# Side-chain changes in a nanobody against a Chloroflexota peptidase-domain protein

The target is a peptidase S24/S26A/S26B/S26C domain-containing protein from a Chloroflexota bacterium.

Target sequence: MLLPLMNAVGAFSWNSELPSGRNPFWIRDEALAGVGLHAGDAVSVDTRAEVRDGDLVVVEIELDGDSVRTARRYFTAGDRVRLEGAGEGVEPLDLAADSVMVMGVIAARLRFRAADDPPVEEPL

Starting nanobody, numbered sequentially along the chain: QLQLVESGGGLVQAGGSMRLSCAASRNIDDLILGWHRQAPGKQRELVAKIYDDKINYADSVKGRFTISRDNTKNTVYLQMNSLKVEDTAVYYCAANDLFYYERYWGQGTQVTVSS

A model of the two together, with the target as the first chain:
Amino acid sequence: MLLPLMNAVGAFSWNSELPSGRNPFWIRDEALAGVGLHAGDAVSVDTRAEVRDGDLVVVEIELDGDSVRTARRYFTAGDRVRLEGAGEGVEPLDLAADSVMVMGVIAARLRFRAADDPPVEEPL
Amino acid sequence: QLQLVESGGGLVQAGGSMRLSCAASRNIDDLILGWHRQAPGKQRELVAKIYDDKINYADSVKGRFTISRDNTKNTVYLQMNSLKVEDTAVYYCAANDLFYYERYWGQGTQVTVSS
């Protein structure tokens, strides 16, 4: 469970090294463990993709007066959004659509290399 | 390290308008930016937030407030129209760093709406 511990300054200029419209995000829980994404993994998120049902997304949601960021499988039904996990014991969230901000669609996982090399995108 | 500095607060009559600005000490392209407010005796609440082209507003301000950003100036704005006495609060600029999940706050600017 570690890993906001990257090089605090220049290490996250990697946005300029990823394809346009891609941002790195850290996975911080086990909600998508069933598809191989675990806490401490990094993903490349396509911030320009239109979200479709069944997509893996990074979202920010409002719960109990706080913002919570998590990665989930995304589904819509009218003015509701259902956010599903992939793994045992991950309960779905059923939320009003306007309480969910989709940061983008998970497009790839990221594997880190030597300190000065950009990370490599890998299929999910 | 991210520093946020709010400006533009002050006294305004009910029904009036006011624009808040928040200057960031670095590039904001990949930040989640927002405005929160805290009225006397109340908990701080979200007013608006923006990430890329995605915007959320609190119900109490929809249609009256507009959040926007100018990435070339590293600045986020809150345009407040049709102000009500209930909008009186200290307004705080906030930013979330994508990589470290750290939240940064400005020092706040007082907005006072008189009847």

Every structure and every effect on binding described here is computed, not measured.

## CDR3 and a neighbouring CDR1 residue

The first step is Arg103His in CDR3, and the variant is predicted to bind about as well as the starting baseline. The binder's arginine only grazes target Ser67, and histidine only grazes target Glu60 and Ser67. Neither seems to contribute much here, and Arg103 stays.

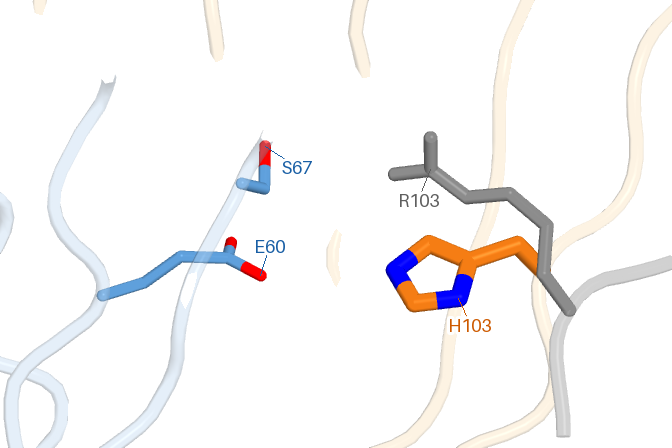
Arg103His beside target Glu60 and Ser67, with the old side chain in gray, the new one in orange and target residues in blue. Dashes in these pictures mark polar contacts in a single prediction; a bond that most other predictions lack is treated as absent in the text.

Computationally, the binder carrying Tyr100Gly binds comparably to the baseline. This CDR3 tyrosine hydrogen-bonds to the backbone of target Asn7, whereas glycine bonds through its own backbone to target Arg69. The ring appears dispensable, but the baseline keeps it.

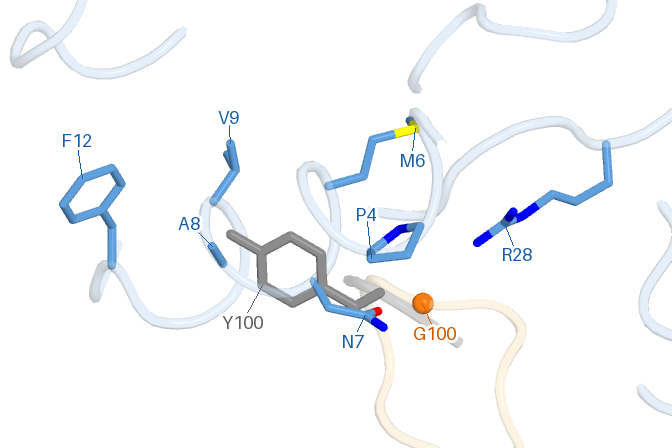
Tyr100Gly with target residues including Met6, Asn7 and Arg28.

With Phe99Ser, the binder likely ranks above the baseline. Phenylalanine rests against target Pro24, while serine hydrogen-bonds to that residue's backbone and lies against target Trp26. Binder Leu98 gains contact with target Val45 and Met103, although binder Tyr51 loses its hydrogen bond to target Asn23. A small polar residue may let CDR3 settle closer to the target's strand. Phe99Ser is carried forward.

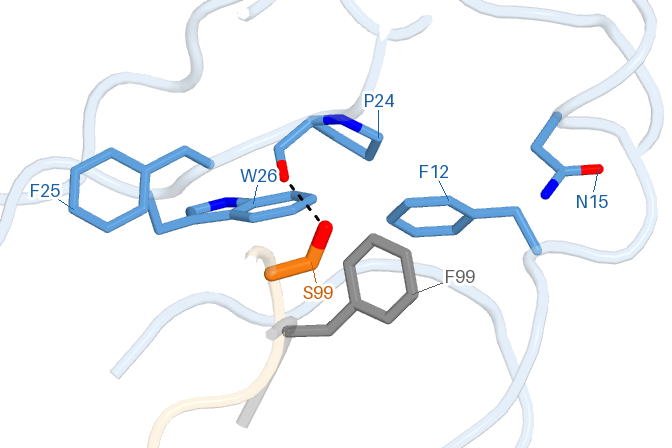
Phe99Ser with target Pro24, Phe25 and Trp26.

The next step, Arg26Ala + Leu98Ala, leaves the predicted hold neither tighter nor looser. In CDR1, position 26 gives up faint contact with target Val9 and Gly10. In CDR3, Ala98 still touches target Phe25 and keeps the backbone bond to target Arg69, but no longer reaches target Asn23, Val45 or Met103. New hydrogen bonds from binder Tyr51, Asn56 and Asn96 may compensate. Neither mutation is kept.

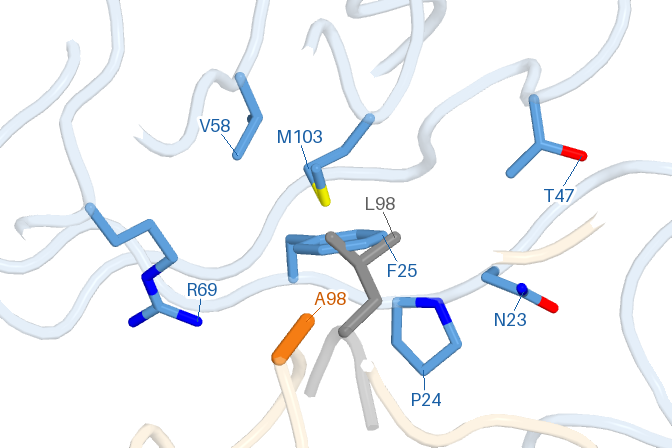
Leu98Ala with target Asn23, Phe25, Arg69 and Met103.

## Charges and packing across the CDRs

With Lys49Asn in place, the binder is expected to bind far worse than the baseline. Lys49, in CDR2, forms salt bridges with target Glu60 and Glu62 and lies against target Met101. The variant cannot be placed reliably on the target. Short, neutral asparagine presumably cannot satisfy this acidic patch, and Lys49 stays.

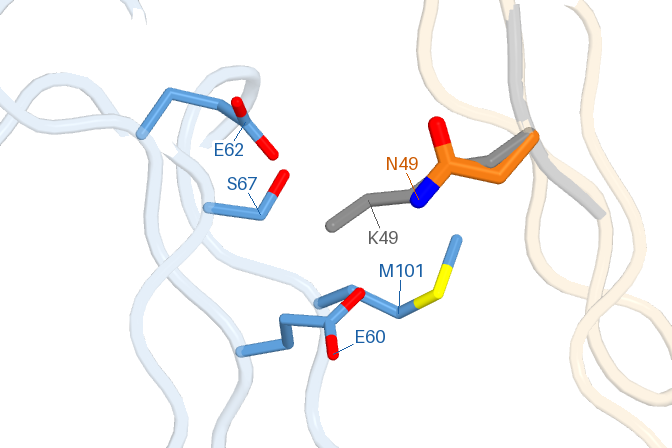
Lys49Asn laid onto the earlier design's pose, with target Glu60, Glu62 and Met101.

Next comes Asp97Ala, which is predicted to bind far tighter than the baseline. Either residue at this CDR3 position bonds through its backbone to target Arg69, and the only gain is a hydrogen bond from binder Arg103 to target Ser67. These contacts hardly explain so large an effect. One possibility is that the aspartate pays to shed water without finding a partner for its charge. Asp97Ala joins the baseline.

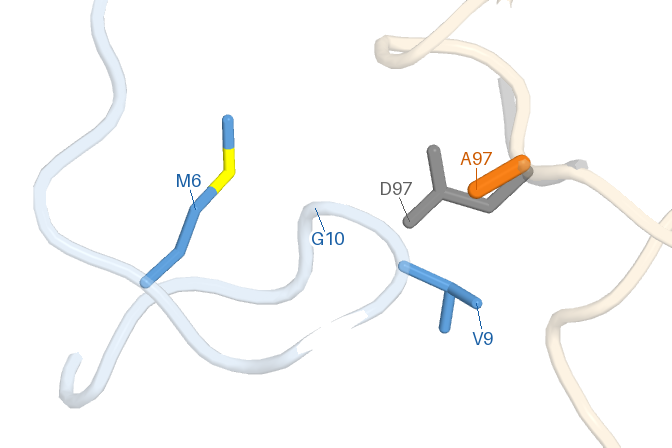
Asp97Ala with target Met6, Val9 and Gly10.

In the model, the binder carrying Leu31Val + Ser99Trp compares very unfavorably with the baseline. CDR1 position 31 loses its packing against target Val9, and position 99 trades target Trp26 for Asn23. The binder shifts, pulling its Tyr51 and Lys54 out of contact with target Thr47. Crowding by tryptophan would fit the earlier preference for serine over phenylalanine, but either mutation could be responsible. Both are dropped.

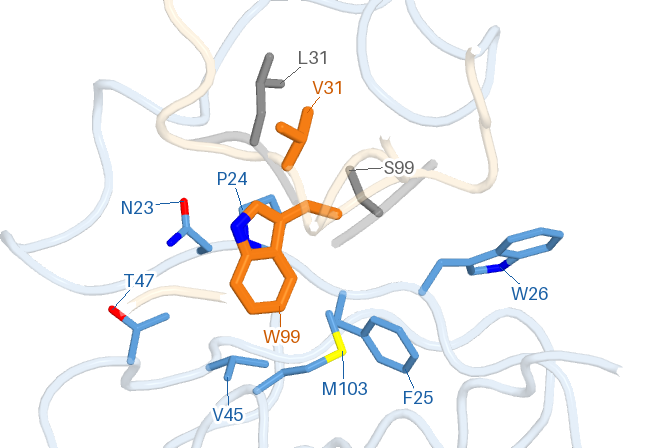
Leu31Val + Ser99Trp with target Asn23, Pro24, Trp26 and Thr47.

With Arg26Ala alone, the binder likely ranks alongside the baseline. The arginine now leans on target Val9, while alanine makes no lasting contact. That interaction seems to matter little, and the baseline is unchanged.

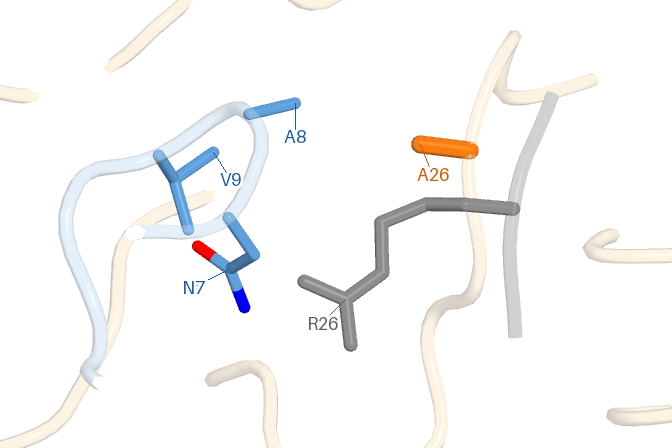
Arg26Ala with target Asn7, Ala8 and Val9.

The mutation Tyr51Pro makes the predicted hold far looser. The CDR2 tyrosine lies against target Thr47 and Met103, and with proline no dependable binding geometry emerges. Proline removes both the aromatic ring and a backbone hydrogen-bond donor, so it may disturb the binder's local shape as well as its packing. It is not adopted.

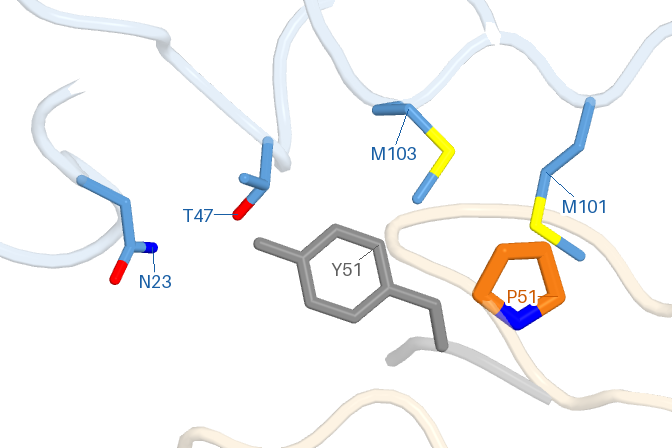
Tyr51Pro laid onto the earlier design's pose, with target Asn23, Thr47 and Met103.

With Leu98Val + Tyr101Gly in CDR3, predicted binding is far worse. Binder Leu98 nestles among target Asn23, Phe25, Val45 and Met103. Binder Tyr101 lies against target Arg28 and Arg69 and hydrogen-bonds to the latter's backbone. The variant has no trustworthy placement and is set aside. The earlier tolerance of Ala98 points toward the lost tyrosine, though branched valine could bring its own problems.

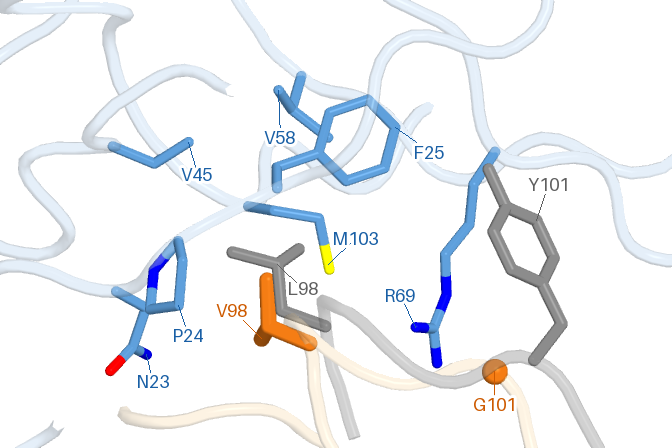
Leu98Val + Tyr101Gly with target Phe25, Val45, Arg69 and Met103.

Set against the baseline, the Leu31Ala + Ile55Leu variant is predicted to bind far more weakly. Binder position 31 again loses target Val9. Position 55 in CDR2 only brushes target Met101 either way, but neighbouring Asn56 loses its contact with that methionine. Leu31 may support the shape of CDR1 as well as touching the target, although no variant isolates it. Neither mutation is kept.

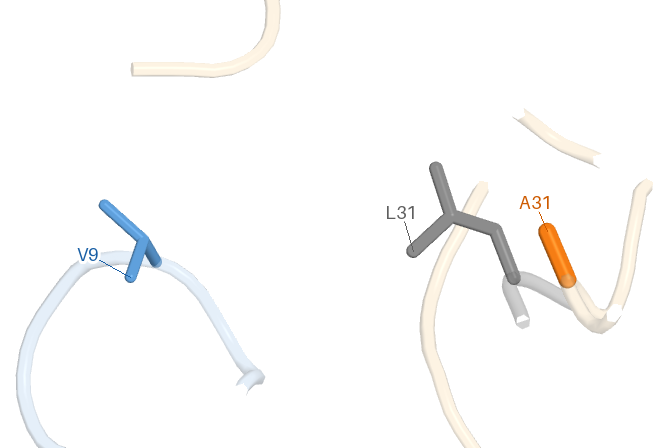
Leu31Ala with target Val9.

## Around target Thr47 and Met103

Computationally, the binder carrying Tyr51Phe + Asp52Tyr binds better than the baseline. In CDR2, Phe51 preserves the packing against target Thr47 and Met103. Where Asp52 only skims target Thr47 and Arg48, Tyr52 rests on target Gly21 and Thr47 and hydrogen-bonds to target Asn23. Binder Ser99 also gains contact with target Pro24. The new ring may cover surface that aspartate leaves open, but the mutations are not tested separately. Both enter the baseline.

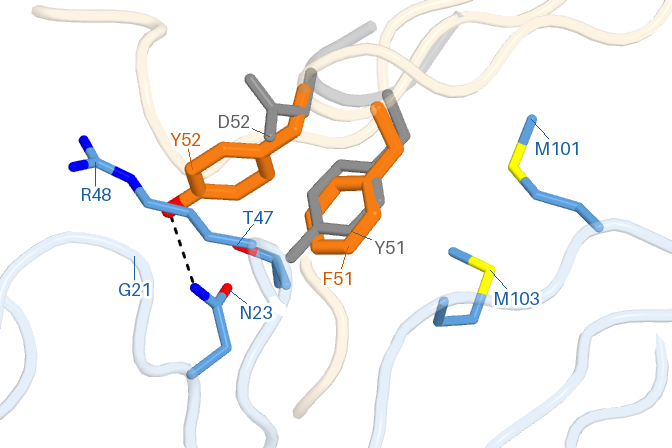
Tyr51Phe + Asp52Tyr with target Gly21, Asn23, Thr47 and Met103.

With Leu98Val + Tyr101Gly on this new background, the binder likely ranks below the baseline. Val98 keeps target Asn23 and Val45 but loses Phe25 and Met103, and Gly101 scarcely reaches target Arg28 and Arg69. Binder Tyr52 and Lys54 lose hydrogen bonds too. Thinner CDR3 packing probably explains both results for this pair, which is again dropped.

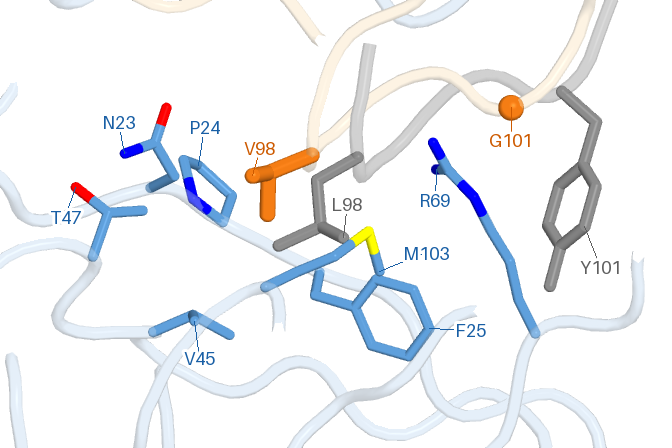
Leu98Val + Tyr101Gly with target Asn23, Phe25, Val45 and Arg69.

Lys54Arg, in CDR2, makes the modelled hold neither tighter nor looser. Lysine bonds to the backbone of target Thr47 and lies along target Met101, Val102 and Met103. Arginine replaces the packing on Val102 and Met103 with hydrogen bonds to their backbone. However, the binder shifts, its Tyr52 bonds to target Thr47 instead of Asn23, and its Ser99 leaves target Trp26. Gains and losses seem to cancel, and Lys54 stays.

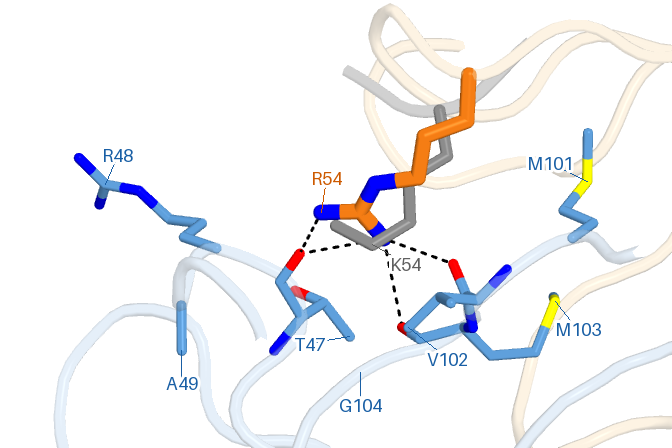
Lys54Arg with target Thr47, Met101, Val102 and Met103.

## The flanks of the binding loops

With Tyr104His at the end of CDR3, the binder is expected to bind about the same. Histidine keeps tyrosine's contact with target Val9, touches target Ala8 and hydrogen-bonds to its backbone. Binder Leu31, Ser99 and Tyr100 also gain contacts. Why these additions bring no benefit is unclear, and Tyr104 remains.

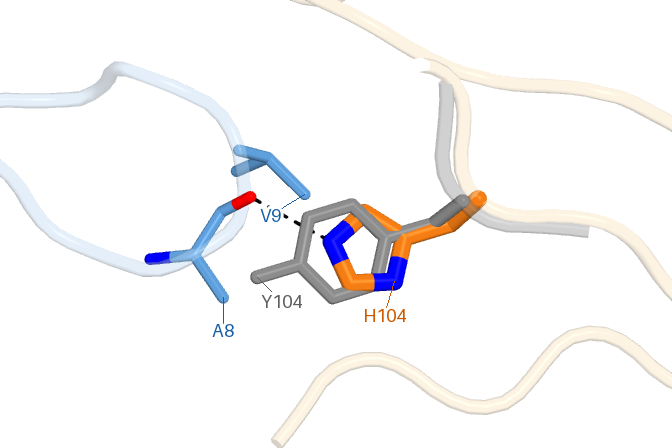
Tyr104His with target Ala8 and Val9.

The Lys54Arg + Asn96Ser variant and the baseline are predicted to bind alike. Serine preserves the hydrogen bond from CDR3 position 96 to target Arg69. Arg54 again adds bonds to the target backbone, while binder Tyr52 loses its bond to target Asn23 and binder Leu98 and Ser99 lose some packing. This looks like another even trade, and the baseline stands.

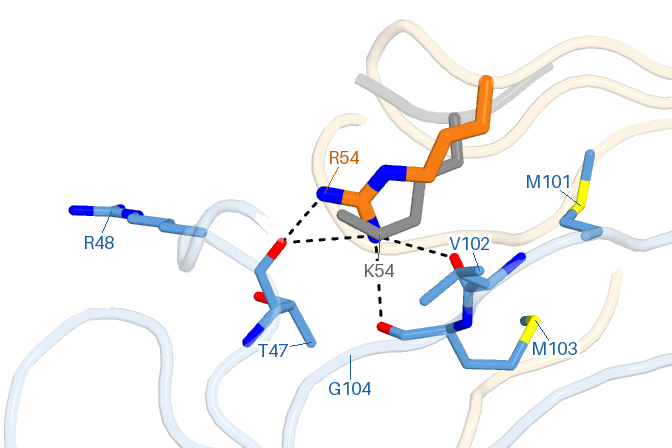
Lys54Arg with target Thr47, Val102, Met103 and Gly104.

With Ile32Leu in CDR1, the binder likely ranks level with the baseline. Both isomers sit against target Met103, suggesting that either hydrophobic shape serves. Elsewhere, binder Asn56 and Ser99 gain hydrogen bonds as Tyr52 and Lys54 lose theirs. Ile32 is retained.

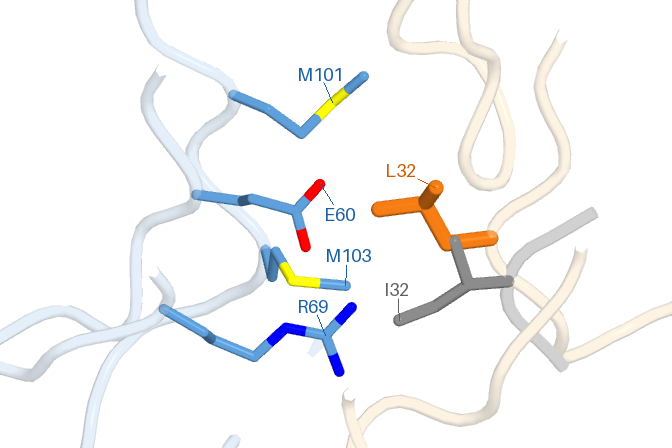
Ile32Leu with target Glu60, Arg69, Met101 and Met103.

## The whole interface

The best design of the series carries Tyr51Phe + Asp52Tyr + Asp97Ala + Phe99Ser. It has a confidently modelled interface and is predicted to bind far better than the start.

Final sequence: QLQLVESGGGLVQAGGSMRLSCAASRNIDDLILGWHRQAPGKQRELVAKIFYDKINYADSVKGRFTISRDNTKNTVYLQMNSLKVEDTAVYYCAANALSYYERYWGQGTQVTVSS

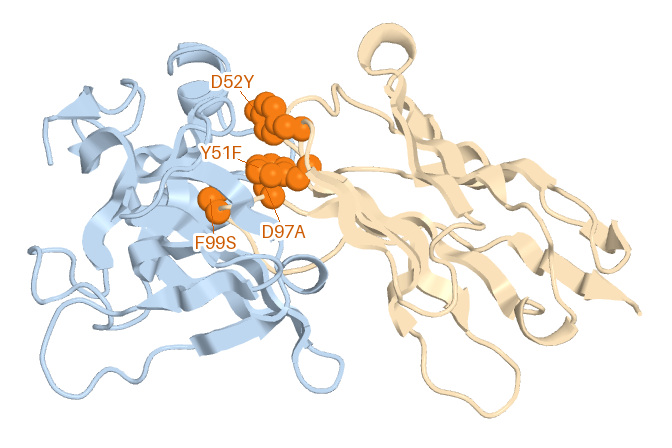
The final complex, with the target in pale blue, the binder in pale orange and the side chains that differ from the start as orange spheres.

In the binder's CDR2, the predictions favor a long, positive side chain at 49, facing target Glu60 and Glu62. They also favor aromatic rings at 51 and 52, covering target Gly21, Thr47 and Met103. Lysine or arginine serves at 54.

In CDR3, they favor small, uncharged residues at 97 and 99, with alanine at 97 giving the largest predicted gain. Leu98 and Tyr101 are best kept together, the leucine against the target's hydrophobic strand residues and the tyrosine against target Arg28 and Arg69. In CDR1, keeping Leu31 is the cautious choice, and isoleucine or leucine suits 32. Binder positions 26, 96, 100, 103 and 104 tolerate the mutations tried without improving.

The predictions argue against asparagine at 49, proline at 51, aspartate at 97, a bulky aromatic at 99, and trimming 98 and 101 together. They also show that extra hydrogen bonds need not tighten predicted binding, so each mutation is best judged by what happens across the whole interface.